Engineer: The target is a seed plant Seven-in-absentia protein TRAF-like domain-containing protein, possibly just one domain of it: MCKAIDWHCLPFSISQHDQVFNCFGRQFCLHFETFLLGTSPVYMAFLRFMGTEDEAREYSYSLEVGGNGRKLTWQGVPRSIQDSHQKVRDSQDGLIIHRNLALFFSGGERQELKLKVSGRIWKEQ

The starting nanobody, numbered sequentially along its chain, is: DVQLVESGGGLVQPGGSLRLSCAASESNIGRYYFAWYRQGPGEQRELVAVIFTQDIPAYADSVKGRFTISRDNAKNMVYLLMSNLRPEDTAVYYCNRDGEEPWGQGTQVTVSS

In silico complex, binder last:
Amino acid sequence: MCKAIDWHCLPFSISQHDQVFNCFGRQFCLHFETFLLGTSPVYMAFLRFMGTEDEAREYSYSLEVGGNGRKLTWQGVPRSIQDSHQKVRDSQDGLIIHRNLALFFSGGERQELKLKVSGRIWKEQ
Amino acid sequence: DVQLVESGGGLVQPGGSLRLSCAASESNIGRYYFAWYRQGPGEQRELVAVIFTQDIPAYADSVKGRFTISRDNAKNMVYLLMSNLRPEDTAVYYCNRDGEEPWGQGTQVTVSS
């Protein structure tokens, strides 16, 4: 069974941004964060689930970001919010967007990144 | 390495209210998400409520409409306001930051007639 919820995030120069979605009678949090991956600045978008890890495995999600004729897509399983946030981030279990690619999607303004992230959540069989 | 100290538990009658507090040893708590968990006698620890950055809350179905999570970033405090309490809410309540260990001692809430 697949159920889709479309949503958008327009992040600006902020180190963290969270947004909660209701889907399937449950709650999910989309995290949008910036950090250094090694020496490279990246943005990471990833979905967490308000529930246990076992329950989270019942779902799948995809995220998409793009601009100027290009698109990047990631698909995975949401992690439980009960998991360590640092471990989830360090495992890179989400959509990783290098800063140069984010600038390309935004049309080139260095100080004002404007990213439009959309996605879907569905249940696995 | 953060220390979280829960307080505000106690004995209350059904239908009553309590406010739990969580004092964080580190400042700048607005950069983290905080959660309240509870564990009843012979039960597994369960997530009750979470407050994300930008103070966006989420709740377990069993407490939605009755509990409110909030925080005071200036005082490094996280709160759980519990209303219309029921015997099933009897548990030790724990505060947690970002899903990280270690767990504290918690605060006991007992709801009995």

Analyst: All structures and binding outcomes here are predictions, and nothing is measured.

Engineer: The first round changes the binder from A to N at position 58 and D to S at position 98. What happens?

Analyst: The modelled interaction gets much weaker, with no reliable pose. In the parent, A58 in CDR2 rests against target Q27 and M50, while D98 in CDR3 lies against target H85 and forms a backbone hydrogen bond with it. Either substitution could be responsible.

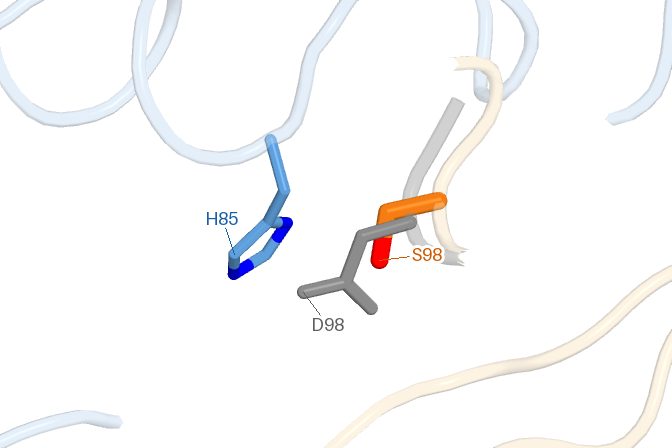
D to S at position 98 near target H85, overlaid on the parent's pose, with old side chains gray, new ones orange and target residues blue. In every panel, a dashed line is a polar contact in that particular model; only those that persist from model to model count as bonds in the text.

Engineer: What about V to L at position 50?

Analyst: A large predicted loss. Binder V50 in CDR2 contacts target M50. Leucine is also hydrophobic but longer, so crowding may be why no convincing pose emerges.

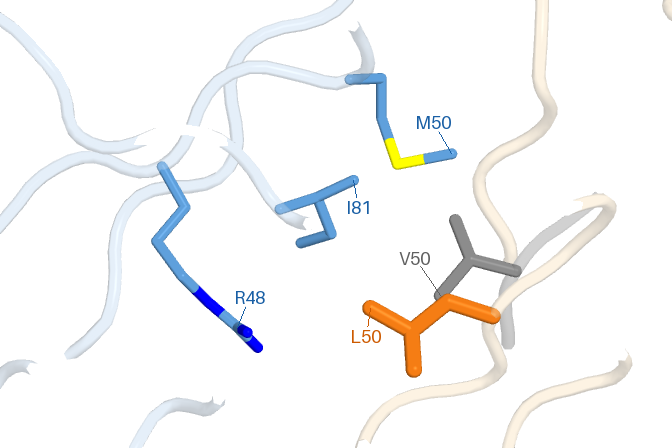
V to L at position 50, with target R48, M50 and I81.

Engineer: And Y to S at position 59?

Analyst: That is expected to hurt badly, leaving the placement uncertain. This CDR2 residue hydrogen-bonds to target Q27 through its backbone, which serine shares, so that contact doesn't explain the result.

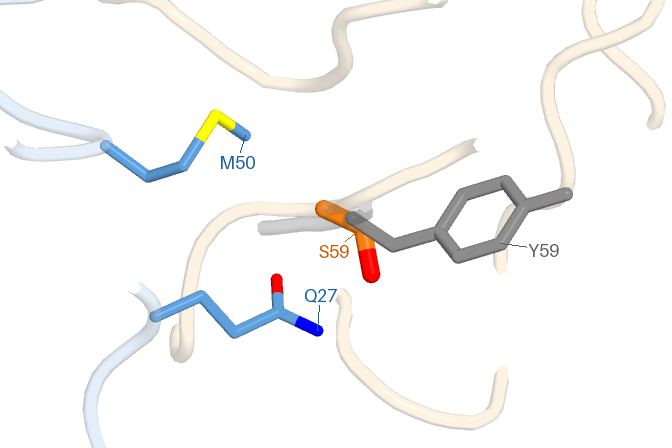
Y to S at position 59, with target Q27 and M50.

Engineer: Next is Q to D at position 54.

Analyst: The predicted loss is large, with no dependable pose. Q54 in CDR2 hydrogen-bonds to the backbone of target D18. Aspartate would bring a negative charge near that acidic residue, plausibly causing repulsion.

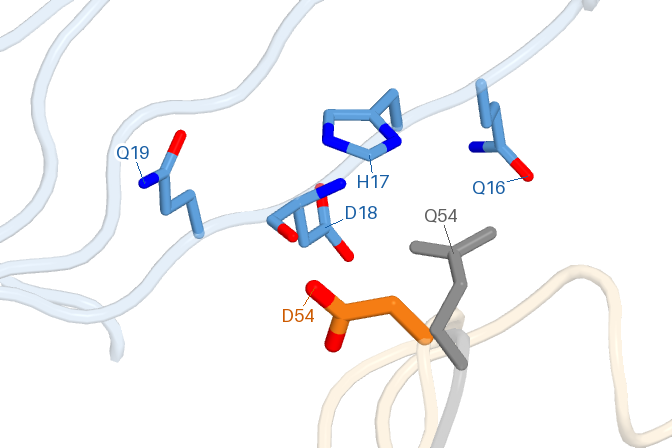
Q to D at position 54, overlaid on the parent's pose near target D18.

Engineer: What about Q to G at position 54?

Analyst: The modelled interaction gets stronger, and this becomes the parent. Glycine gives up the hydrogen bond and makes no lasting target contact. Its flexibility may let the loop settle better beside target D18, without adding charge.

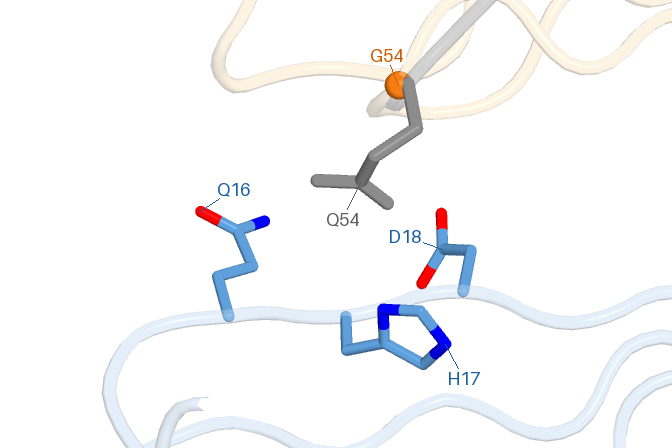
Q to G at position 54, with target Q16, H17 and D18.

Engineer: How does E to D at position 101 fare?

Analyst: It is expected to hurt greatly, and no trustworthy pose remains. E101 in CDR3 has no persistent target contact, so the interface offers no explanation.

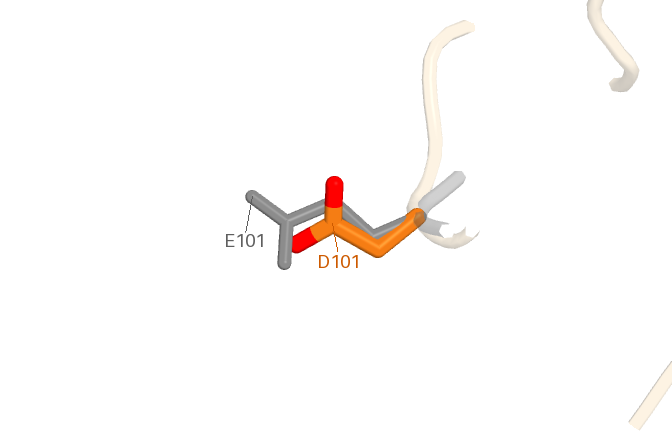
E to D at position 101, overlaid on the parent's pose, with no target residue close enough to draw.

Engineer: Now D to L at position 98, with G to N at position 99.

Analyst: A large predicted loss, without a credible pose. Leucine replaces the acid beside target H85, and asparagine adds bulk where G99 only grazes target residues 81 to 84. Their effects can't be separated.

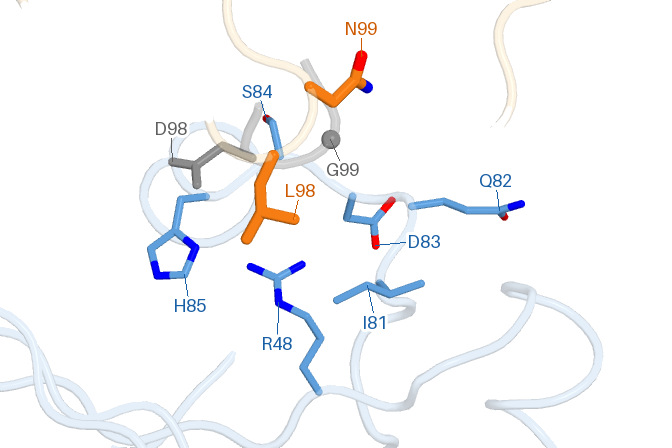
D to L at position 98 and G to N at position 99, with target R48 and I81 through H85.

Engineer: What does Y to K at position 59 do?

Analyst: The modelled interaction weakens sharply. The backbone bond to target Q27 survives, but binder T53 stops packing against target D18. That might reflect a shift in CDR2.

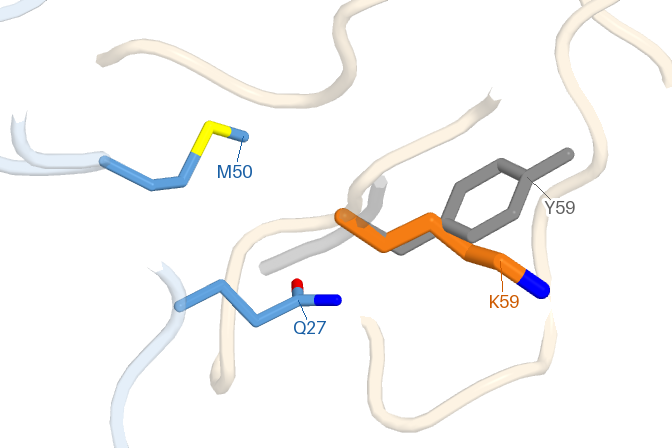
Y to K at position 59, with target Q27 and M50.

Engineer: And Y to L at position 59, with E to D at position 100?

Analyst: Together they are expected to hurt substantially. L59 keeps the bond to target Q27. The shorter D100 in CDR3 still hydrogen-bonds to target S84, but no longer packs there or reaches the backbone of Q86. Binder R31 also loses its backbone bond to target Q16, and binder T53 its packing against D18.

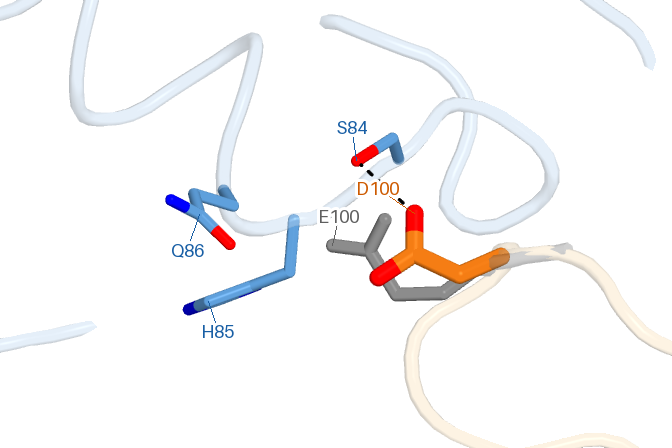
E to D at position 100, with target S84, H85 and Q86.

Engineer: Next, P to A at position 57 and G to N at position 99.

Analyst: The modelled interaction is far weaker, and the pose is unresolved. P57 has no regular target contact, though it may stiffen CDR2. Both variants carrying N99 fare poorly, but neither isolates it.

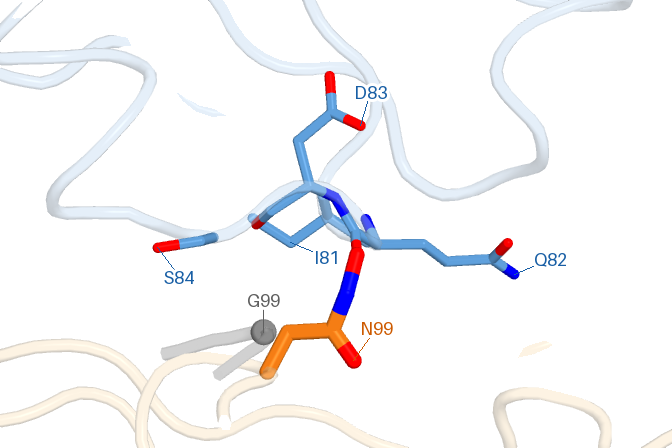
G to N at position 99, with target I81 through S84.

Engineer: What about T to S at position 53 and I to T at position 56?

Analyst: Another large predicted loss, with no reliable placement. In CDR2, T53 touches target Q16 and hydrogen-bonds to D18, while I56 rests on target V20. Both substitutions trim nonpolar surface, which may loosen the fit.

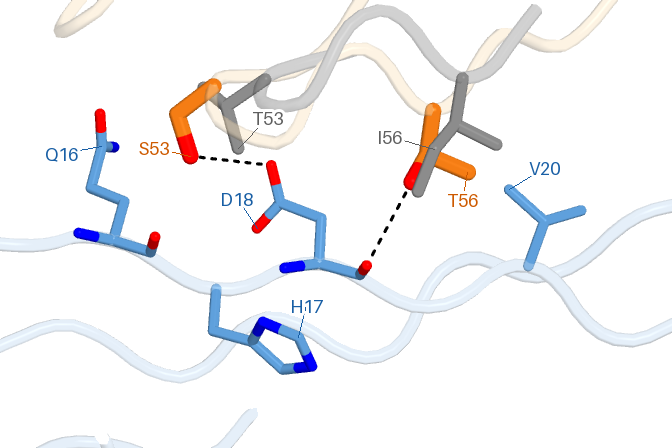
T to S at position 53 and I to T at position 56, with target Q16, D18 and V20.

Engineer: Now Y to R at position 33, with Y to I at position 59.

Analyst: A predicted gain, and both carry forward into the new parent. Y33 in CDR1 packs against target H31, I81 and H85, and hydrogen-bonds to R48 and the backbones of I81 and D83. Arginine keeps the H31 contact and forms salt bridges with target D18 and E33, despite the like charge of target R48 nearby. I59 retains the backbone bond to target Q27.

Elsewhere, binder D61 and D98 gain salt bridges to target R26 and R48 respectively, and binder E100 hydrogen-bonds to target H85. Some contacts go, including binder Y37 against target Q82. Better charge pairing is a plausible cause, but neither substitution is tested alone.

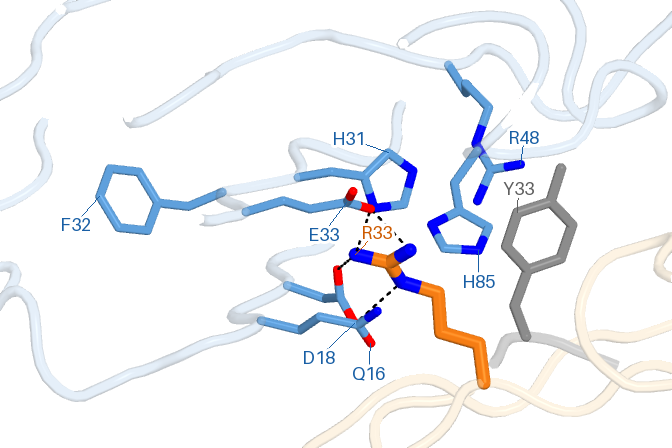
Y to R at position 33, with target D18, H31, E33 and R48.

Engineer: How about Y to F at position 32 and D to G at position 98?

Analyst: The modelled interaction gets much weaker. In CDR1, F32 loses tyrosine's faint contact with target Q16. Glycine drops the salt bridge to target R48 and merely brushes S84 and H85, while binder R33 and F52 leave target H31 and I81 respectively. Losing the acid may matter most.

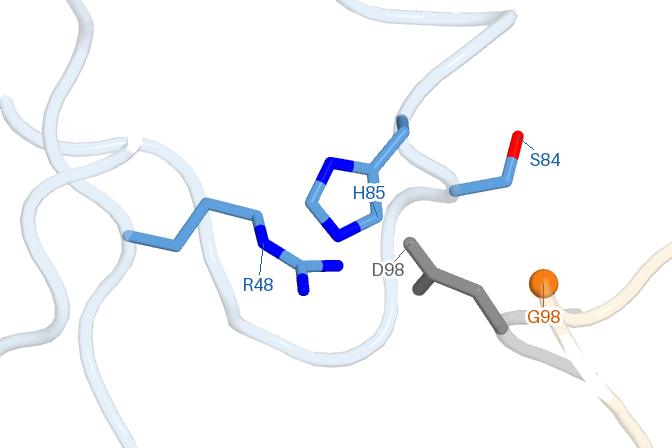
D to G at position 98, with target R48, S84 and H85.

Engineer: And T to L at position 53, with G to S at position 99?

Analyst: The predicted interaction is essentially unchanged, so the parent stays. Leucine loses threonine's side-chain hydrogen bonding to target D18, but keeps the backbone bond and packs against Q16 and D18. S99 settles against target Q82 and S84. New packing may offset the lost bonds.

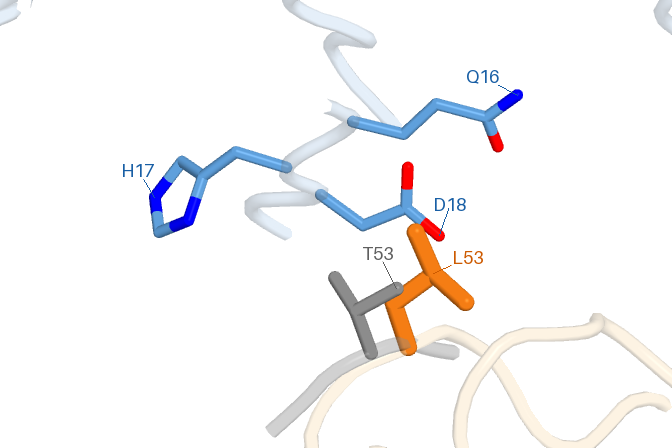
T to L at position 53, with target Q16, H17 and D18.

Engineer: What about D to E at position 98?

Analyst: No real change is predicted, and the parent is kept. Glutamate preserves the salt bridge to target R48 while giving up packing against H85. That suggests charge matters more than length here.

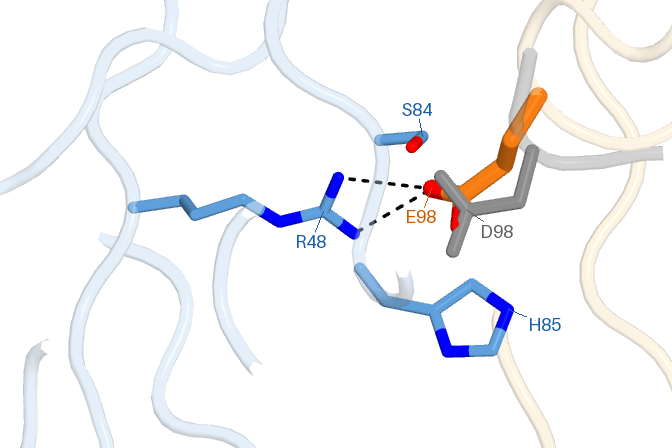
D to E at position 98, with target R48, S84 and H85.

Engineer: Next, R to K at position 31 and F to R at position 52.

Analyst: The pair is expected to hurt severely, yielding no convincing pose. R31 in CDR1 hardly reaches target Q16, whereas F52 in CDR2 nestles among target D18, V20, C29, H31 and I81. Putting a charge into that partly hydrophobic patch is the likelier cause.

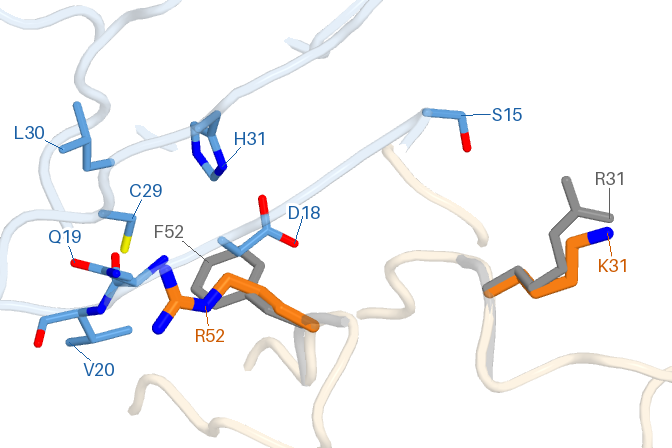
R to K at position 31 and F to R at position 52, overlaid on the parent's pose near target D18, V20, C29 and H31.

Engineer: And V to W at position 50?

Analyst: A large predicted loss. Tryptophan contacts target I81 instead of M50, and binder I59 loses its backbone bond to target Q27. As with leucine, extra bulk may disturb the fit.

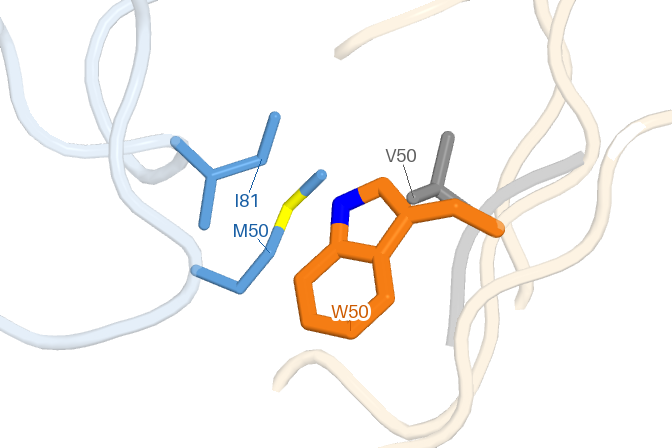
V to W at position 50, with target M50 and I81.

Engineer: What about R to L at position 33 and D to T at position 98?

Analyst: The modelled interaction weakens greatly, with no dependable pose. The pair removes the charges that bridge to target D18, E33 and R48, which probably explains the loss.

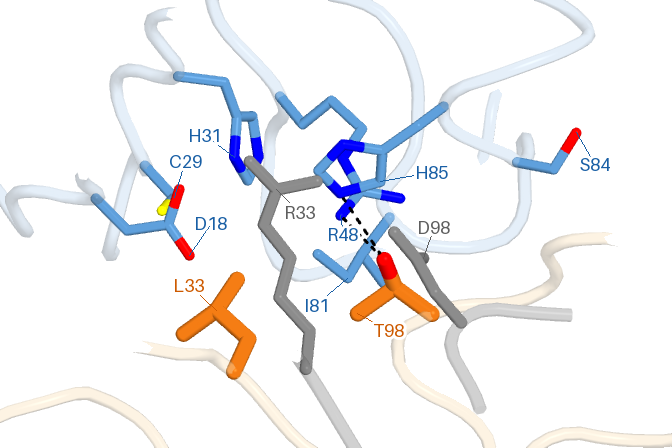
R to L at position 33 and D to T at position 98, with target D18, H31, R48 and H85.

Engineer: Which design comes out best overall?

Analyst: The one with Q to G at position 54, Y to R at position 33 and Y to I at position 59. Its predicted interaction is far stronger than the starting design's, with moderate confidence in the interface: DVQLVESGGGLVQPGGSLRLSCAASESNIGRYRFAWYRQGPGEQRELVAVIFTGDIPAIADSVKGRFTISRDNAKNMVYLLMSNLRPEDTAVYYCNRDGEEPWGQGTQVTVSS

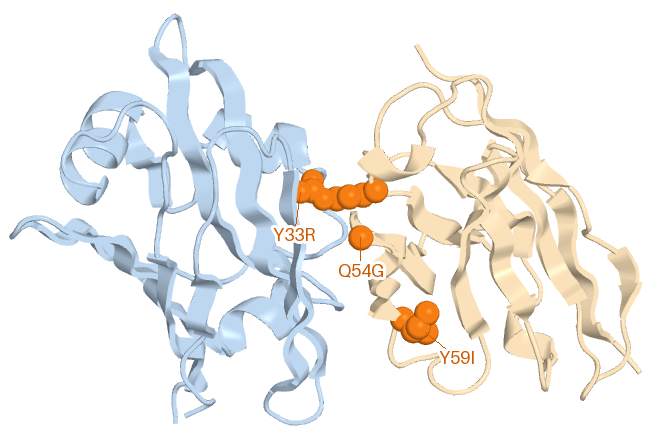
The final complex, with the target pale blue, the binder pale orange and side chains that differ from the start as orange spheres.

Engineer: So what does this target want from a binder?

Analyst: The predictions favor a snug hydrophobic center with matched charges around it. Aromatic F52 covers the patch around target V20, C29 and H31, supported by binder I56 on V20, L47 on I81, and the small V50 and A58 on M50. Binder R33 pairs with target D18 and E33, an acid at position 98 with target R48, and binder D61 with target R26. Binder positions 53 and 59 supply backbone bonds to target D18 and Q27, and glycine suits position 54.

They disfavor extra bulk at binder position 50, aspartate at 54 or 101, and serine or lysine at 59. On the less certain evidence of paired substitutions, they also disfavor arginine at 52, asparagine at 99 and removing the charges at 33 and 98.